Side-chain replacements in a nanobody against a ChrR-like cupin

The target is a ChrR-like cupin domain-containing protein from Actinomycetes.

Target sequence: MTDENSDVWVVQVDEVEAVEVAPGIRRRRLSTTEWASGWLYDFAPGAEWPEVDVHEGEERYYVVSGEFVDRGRRLGPGSYVVFAPGSRHQPRTDTGARMLGISILNR

Starting nanobody, numbered sequentially along the chain: QVQLVESGGGLVQAGGSLRLSCAASGITFRIYIMAWYRQDPGKQRALVARIYDDGDTDYDDSVKGRFTISRDNAKNTVHLQMNSLKPEDTAVYYCNAESLMGKRQYWGQGTQVTVSS

In silico complex, binder last:
């Protein structure tokens, strides 16, 4: 693991326990620093975030697999999405999908 | 429309107990991290206790062992059991909800806790 003064932290995603946070939606907390929180979501086919989500700070995500429908767009693998503070969305997927993301903290 | 309504504050003698409650509406409660903050005059709000969606908890060192945060997802409520109260615990206590994905924070109006010597 890291020592007390480490400035580098490595996470093997497959070793992180996924937690179901909503029906059909599993979350992995990958990292949290004072500057940012990194995470991964798996949405099962037909899953939708259960309410409109509002971003406190900047959020970015990358579509690893499958397709999200978000803000009126169909976002397939390789899509890189940036949300400004105050933005709203409610992501869903018809087919199942995975996103890897970061929330910018205190900015 | 999001509302967080605190109750249970008041005046109590040192050594006594209070139980704060916060009822939430307008959110999907289970995807929120819930917390209690306190505010002293002229200072920023400070975390007292936090309870995550999975039941994990964090406490400020000054209250550890005396305060217990808990949540009831069926009733959309979070509680702070405050035991062995000290005059320095006197403050306005605020309920806070932070969304798990977007990190948006919502605040209650606050409830006064006053601990007399």
């Amino acid at each position: 693991m890291t020592d007390e003064n480490s400035d580098v932290w490595v996470v093997q995603v497959d070793e992180v326990e996924a937690v179901e946070v909503a029906p059909g939606i599993r979350r992995r907390r990958l990292s949290t620093t004072e500057w940012a929180s990194g995470w991964l979501y798996d949405f099962a086919p037909g899953a939708e975030w259960p309410e409109v989500d509002v971003h406190e700070g900047e959020e970015r995500y990358y579509v690893v697999s499958g397709e999200f429908v978000d803000r009126g767009r169909r976002l397939g693998p390789g899509s890189y999405v940036v949300f400004a503070p105050g933005s709203r969305h409610q992501p869903r997927t018809d087919t199942g999908a995975r996103m890897l993301g970061i929330s910018i903290l205190n900015r | 429309q999001v509302q967080l309504v605190e109750s249970g504050g008041g005046l109590v003698q040192a050594g006594g107990s209070l139980r704060l409650s916060c009822a939430a509406s307008g959110i999907t409660f289970r995807i929120y991290i819930m917390a209690w903050y306190r505010q002293d005059p002229g200072k920023q709000r400070a975390l007292v206790a936090r309870i995550y969606d999975d039941g994990d908890t964090d406490y400020d060192d000054s209250v550890k062992g005396r305060f217990t945060i808990s949540r009831d997802n069926a009733k959309n409520t979070v509680h702070l059991q405050m035991n062995s109260l000290k005059p320095e615990d006197t403050a306005v206590y605020y309920c806070n909800a932070e969304s798990l994905m977007g990190k948006r924070q919502y605040w209650g109006q606050g409830t006064q806790v006053t601990v007399s010597s």

All structures here are predicted, and every statement about binding comes from evaluating their interfaces by computation, not from measurement.

The first trial, T28R/L100D/K103R, gives a far poorer predicted binder than the starting design. Originally, the binder's Thr28 in CDR1 hydrogen-bonds to target Glu51, while in CDR3 Leu100 rests against target Val21 and Arg27, and Lys103 lies near that same arginine. The variant cannot be placed reliably on the target, so the loss cannot be assigned to any one replacement.

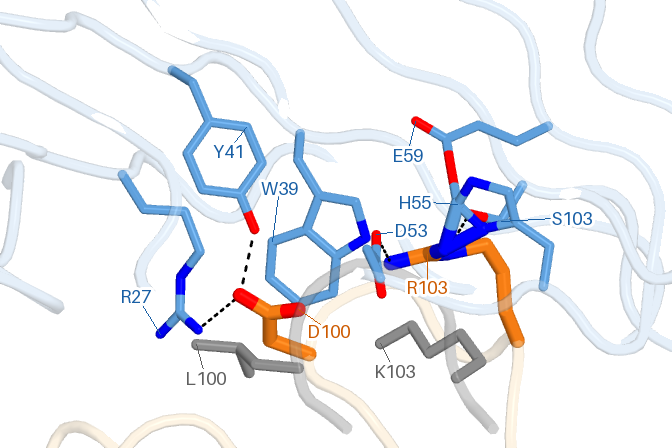
K103R and L100D near target Arg27, Trp39 and Tyr41, with old side chains in gray, new ones in orange and target residues in blue. Throughout, dashed lines are the polar contacts of just the one model drawn; the discussion ignores those that don't recur across predictions.

G102N also scores far below the starting design. The binder's Gly102, in CDR3, uses its backbone to hydrogen-bond with target Asp53 and the backbone of target Glu56. With asparagine, no dependable binding mode emerges. Glycine allows close approach and unusual backbone angles, and this loop probably needs one or both.

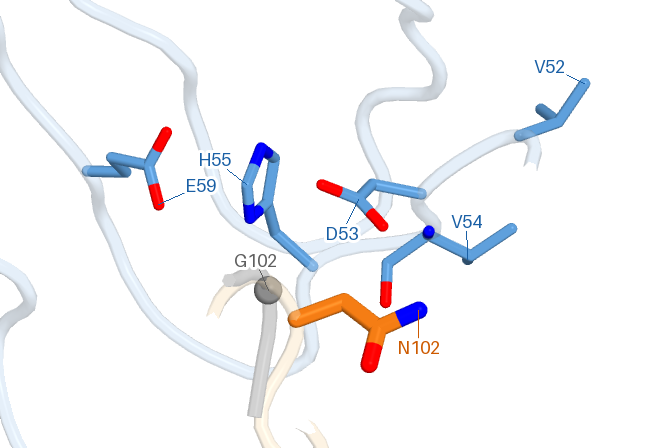
G102N beside target Asp53, Val54 and His55.

With I31V/G102F/R104Y, the variant comes out far behind in the prediction. The starting binder's Ile31 lies against target Trp49, Pro50 and Glu51, and its Arg104 forms a salt bridge with target Glu56. The new complex is too uncertain to interpret. Losing Gly102 could be enough, though the other replacements may contribute.

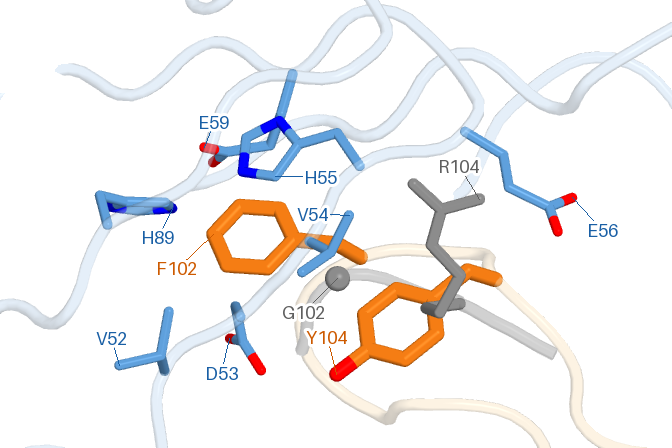
G102F and R104Y with target Asp53, Val54, His55 and Glu56.

R104D alone makes a far poorer predicted binder. Besides pairing with target Glu56, the binder's Arg104 touches target Val54. Aspartate shortens the side chain and reverses its charge beside an acidic stretch of the target, so repulsion may explain why the variant finds no clear placement.

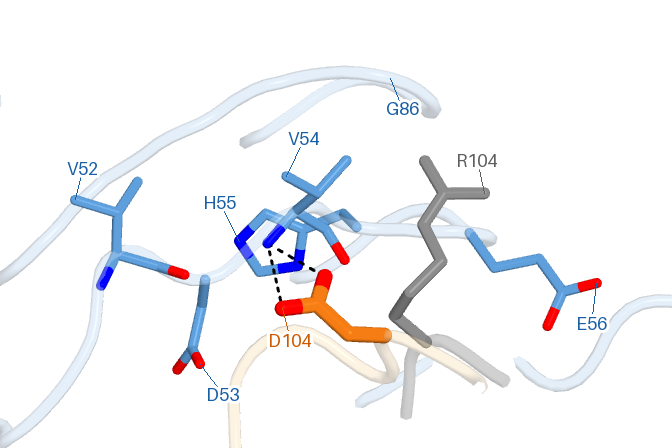
R104D near target Asp53, Val54 and Glu56.

I27K scores above the starting design and becomes the current lead. In CDR1, the binder's Ile27 only grazes target Glu51, and lysine makes no consistent contact. Elsewhere, binder Asp53 settles against target Val21 and Arg27, and binder Met101 reaches target His89, while some contacts with target Glu51 and Val54 disappear. Any benefit seems indirect, perhaps through a small shift in how the binder sits.

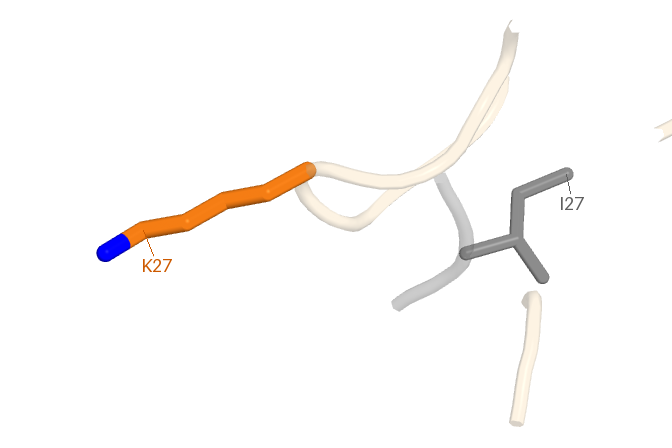
I27K, with the old binder laid onto the new pose and no target residue close enough to draw.

Made on this lead, D53S comes out far behind in the prediction. The binder's Asp53, in CDR2, lies against target Val21 and forms a salt bridge with target Arg27. Serine is shorter and neutral, and the model no longer settles on a complex, suggesting that the charge pair helps anchor the binder.

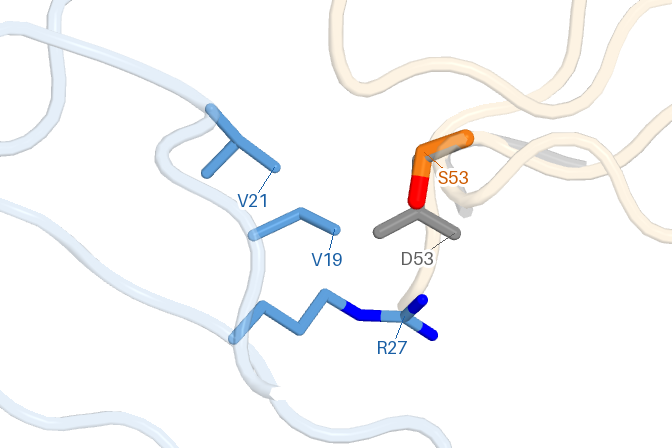
D53S laid onto the earlier design's pose, near target Val19, Val21 and Arg27.

Y32F/D56E/M101P scores far below the current lead and has no trustworthy placement. Phenylalanine lacks the hydroxyl that binder Tyr32 offers target Glu51. Glutamate lengthens binder Asp56, the salt-bridge partner of target Arg29. Proline stiffens CDR3 and removes the methionine nestled among target Tyr41, Trp49, His89 and Pro91. Any of these could be responsible.

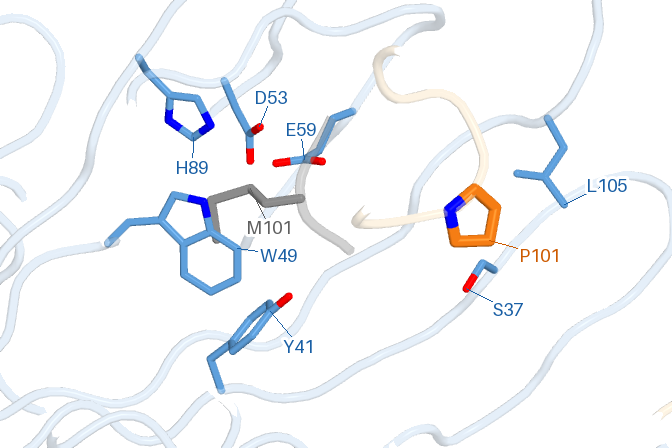
M101P laid onto the earlier design's pose, among target Tyr41, Trp49 and His89.

R30G/L100T is a better predicted binder and takes over as the current lead, retaining Lys27. Glycine gives up most of binder Arg30's contact with target Val21, while binder Ile31 gains a backbone hydrogen bond to that valine. At binder position 100, threonine loses leucine's contacts with target Val21 and Trp49, stays against Arg27 and hydrogen-bonds to Tyr41. Binder Ser99 also gains a hydrogen bond to target Asp53. Smaller side chains may let these polar groups meet, but the credit belongs to the pair.

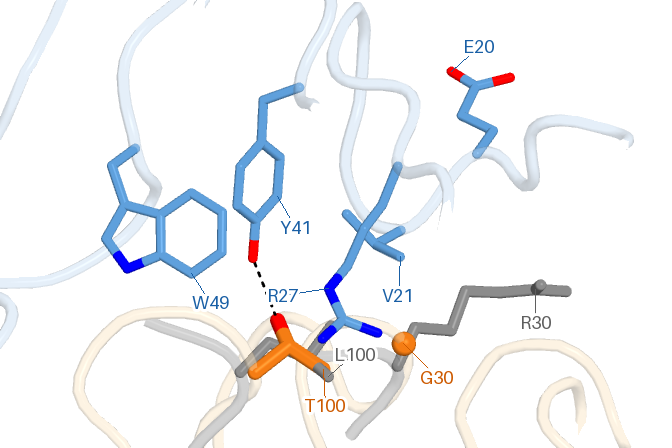
L100T and R30G near target Val21, Arg27, Tyr41 and Trp49.

The next trial, M101K/K103L, comes out far behind in the prediction. The binder's Met101 sits among target Tyr41, Phe43, Trp49 and Pro91. Lysine gains a salt bridge to target Glu59 but loses Phe43 and Pro91. Binder Leu103 touches target Leu105 in place of lysine's contacts with target Ser37 and Ser103, and binder Ser99 loses its hydrogen bond. The salt bridge may not repay the cost of putting a charge in an aromatic pocket, although neither replacement is tested alone.

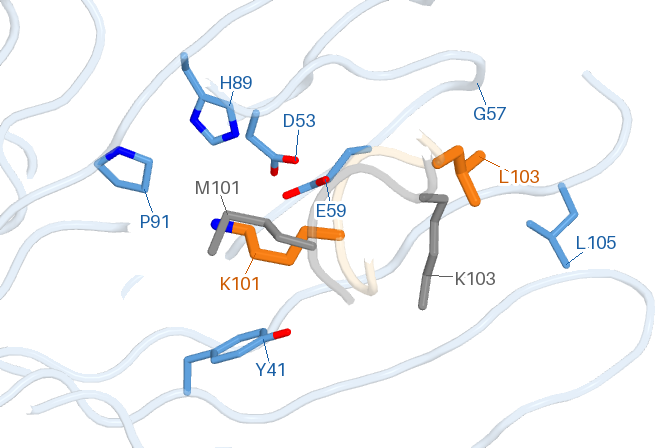
M101K and K103L with target Tyr41, Glu59, Pro91 and Leu105.

D58E scores about level with the current lead and is not kept. Neither acid at this CDR2 position of the binder makes lasting contact with the target, which fits the indifference to an extra methylene group.

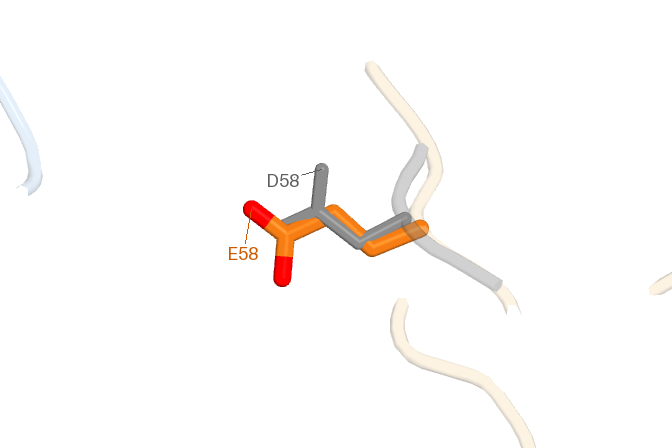
D58E, with no target residue close enough to draw.

G102I is a far poorer predicted binder. Its placement is unreliable, leaving no clear counterpart to binder Gly102's backbone bonds with target Asp53 and Glu56. Polar asparagine and nonpolar isoleucine now each give the same outcome alone, which points to size or backbone geometry as the constraint.

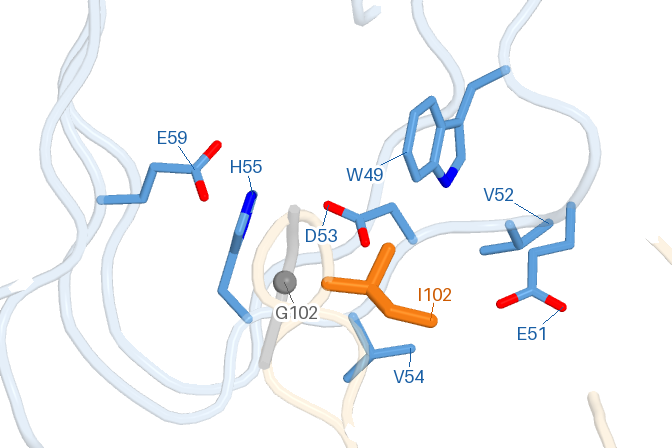
G102I laid onto the earlier design's pose, beside target Asp53, Val54 and His55.

G30R/D53E/T100L scores below the current lead. Binder Glu53 preserves the salt bridge to target Arg27, and the restored Arg30 and Leu100 again touch target Val21. However, the hydrogen bonds from binder residues 31, 99 and 100 to target Val21, Asp53 and Tyr41, respectively, vanish. Undoing the earlier pair of replacements plausibly explains the decline, leaving glutamate's own effect unknown.

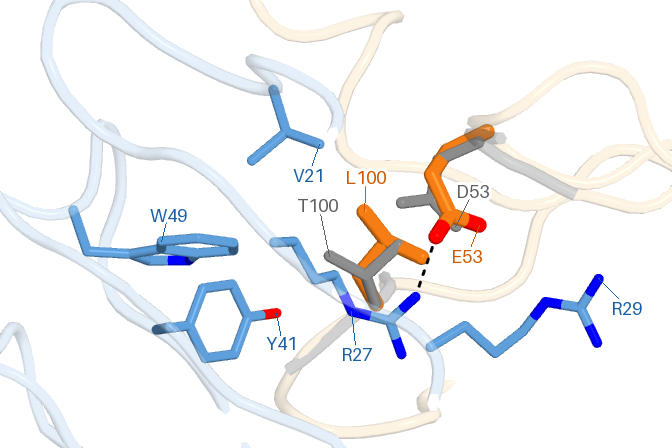
D53E and T100L near target Val21, Arg27 and Tyr41.

T28K/D53M/M101I comes out far behind in the prediction, with no convincing complex. In the lead, binder Thr28 touches target Ala22 and Pro50, binder Asp53 pairs with target Arg27, and Met101 occupies the aromatic pocket. Methionine at 53 cannot form the salt bridge, and branched isoleucine may fit the pocket less well, but these effects cannot be separated.

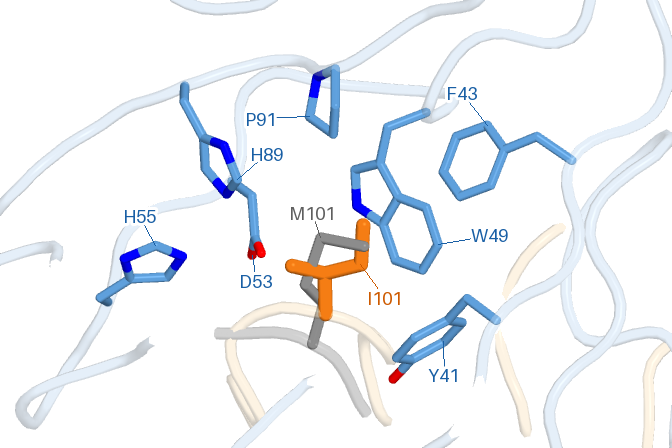
M101I among target Tyr41, Phe43, Trp49 and Pro91.

Y52F/D53Q/Y106K likewise scores far below the current lead. Binder Tyr52 lies against target Arg29 and Thr32, whereas binder Tyr106 has no regular partner. The variant's position is uncertain, as with every neutral residue tried at binder position 53. Losing the charge opposite target Arg27 is therefore a reasonable suspect.

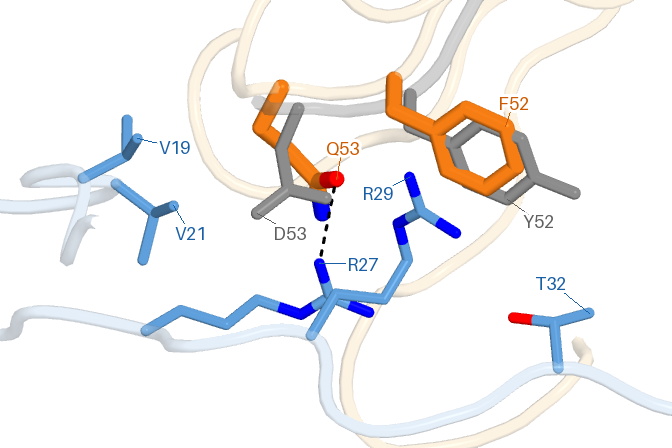
D53Q and Y52F near target Val21, Arg27, Arg29 and Thr32.

T100D/R104K makes a far poorer predicted binder. Binder Asp100 touches target Trp39 and Ser103 instead of threonine's partners, Arg27 and Tyr41. Binder Lys104 forms a salt bridge with target Glu56, which Arg104 no longer makes in this lead. Meanwhile, binder Met101 loses its contact with target Phe43 and its backbone bond to Tyr41. CDR3 appears to shift, and a new salt bridge again does not ensure improvement.

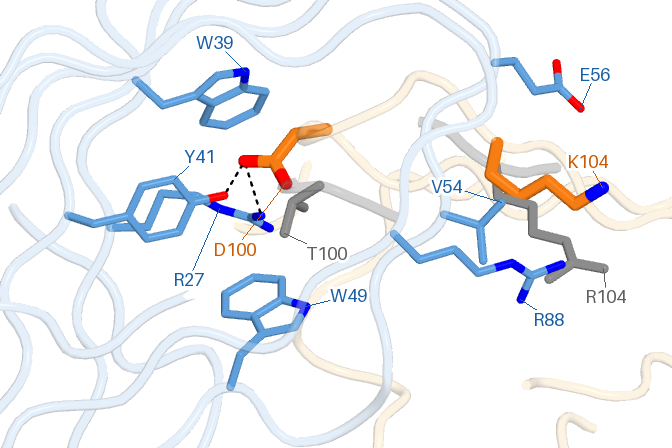
T100D and R104K with target Arg27, Trp39, Tyr41 and Glu56.

With K27I/T100L/K103F, the design comes out behind in the prediction. Binder Ile27 again brushes target Glu51, and binder Phe103 lies against target Glu56, Ser103 and Leu105. Binder Leu100 regains target Val21 and Trp49 but cannot supply threonine's hydrogen bond to Tyr41. That loss may matter, since the earlier return to leucine also accompanies a decline.

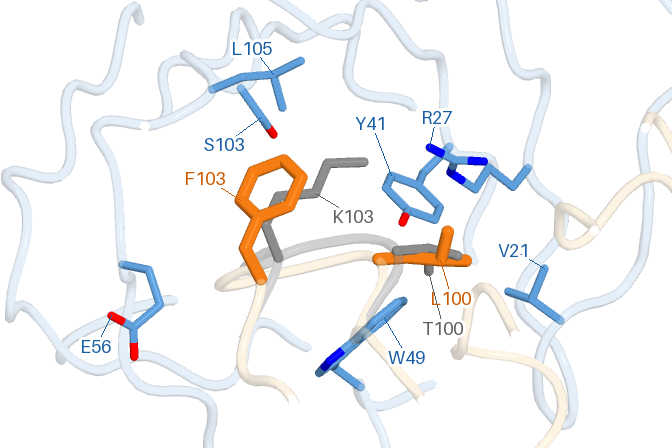
K103F and T100L near target Val21, Tyr41, Glu56 and Leu105.

Y52R/T100I scores far below the current lead. Binder Arg52 loses tyrosine's contact with target Thr32 and puts a positive charge beside target Arg29. Binder Ile100 is branched like threonine but lacks the hydroxyl for target Tyr41, and hydrogen bonds from binder Ile31, Ser99 and Met101 also disappear. Repulsion and lost polar contacts could both contribute.

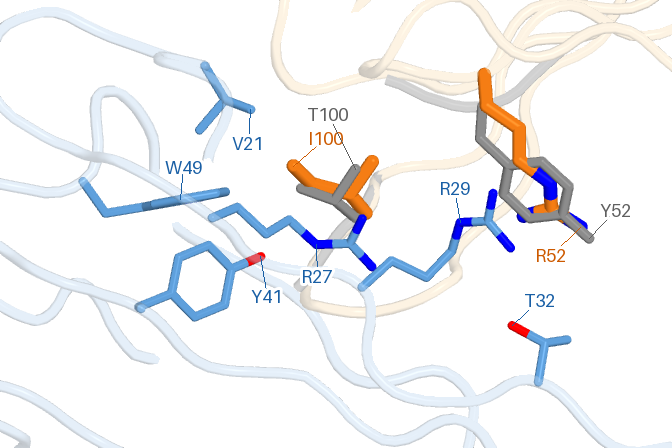
T100I and Y52R near target Arg27, Arg29, Thr32 and Tyr41.

K27I/M34L/K103T is a better predicted binder and becomes the current lead. Binder Thr103 only skims the target around Glu56 and Leu105, but it removes a positive charge from near target Arg27, to which binder Thr100 gains a backbone hydrogen bond. Position 34 in CDR1 has no persistent target contact before or after. With Ile27 restored, binder Thr28 and Tyr32 regain contacts with target Glu51, while the backbone bonds from binder Ile31 and Met101 to target Val21 and Tyr41 lapse. Relief of repulsion is plausible but unproven, since both earlier variants with a neutral residue at 103 fall behind, each alongside other replacements.

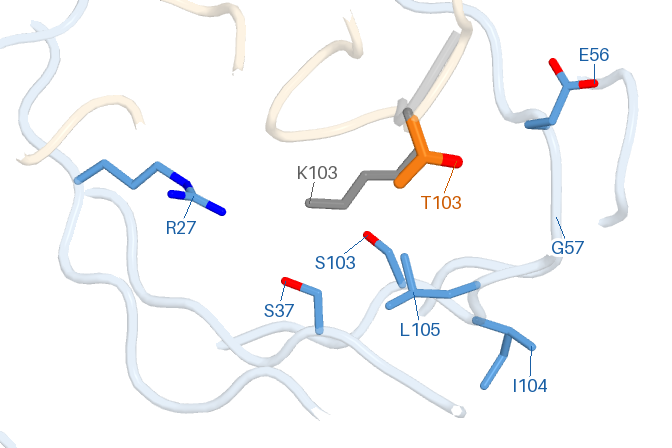
K103T near target Arg27, Glu56, Ser103 and Leu105.

This last lead is the best design overall, with a confidently modelled interface, and it scores far above the start. It carries R30G/M34L/L100T/K103T, with position 27 back at isoleucine.

Final sequence: QVQLVESGGGLVQAGGSLRLSCAASGITFGIYILAWYRQDPGKQRALVARIYDDGDTDYDDSVKGRFTISRDNAKNTVHLQMNSLKPEDTAVYYCNAESTMGTRQYWGQGTQVTVSS

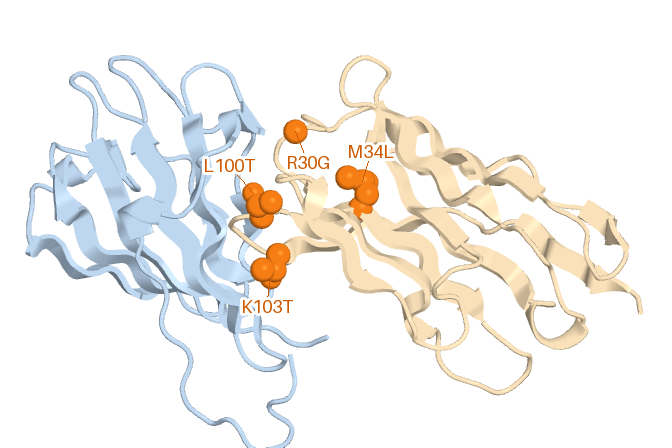
The final complex, with the target in pale blue, the binder in pale orange and side chains that differ from the start as orange spheres.

The predictions favor a binder whose CDR3 fits the target closely. Glycine at 102 has the firmest support, bonding through its backbone to target Asp53 and Glu56. Beside it, the favored residues are a flexible, nonpolar methionine at 101 among target Trp39, Tyr41, Trp49 and Pro91, and a small threonine at 100 that hydrogen-bonds to target Tyr41. Arginine at 104 is preferred to aspartate.

Opposite the target's arginines, the predictions favor acids. Binder Asp53 pairs with target Arg27, binder Asp54 and Asp56 with target Arg29, and binder Glu98 with target Arg107, although only position 53 is tested alone. In CDR1, the best design keeps the hydroxyl-bearing Thr28 and Tyr32 for target Glu51, and the nonpolar Ile31 against target Val21, Trp49 and Pro50. Small residues at binder positions 30 and 103 belong to favorable combinations.

The clearest things to avoid, according to the predictions, are a side chain at binder position 102, loss of the acid at 53 and an acid at 104. Less certainly, they disfavor a charge at 101, a positive residue at 52 facing target Arg29, and trading the hydroxyl at 100 for more nonpolar contact.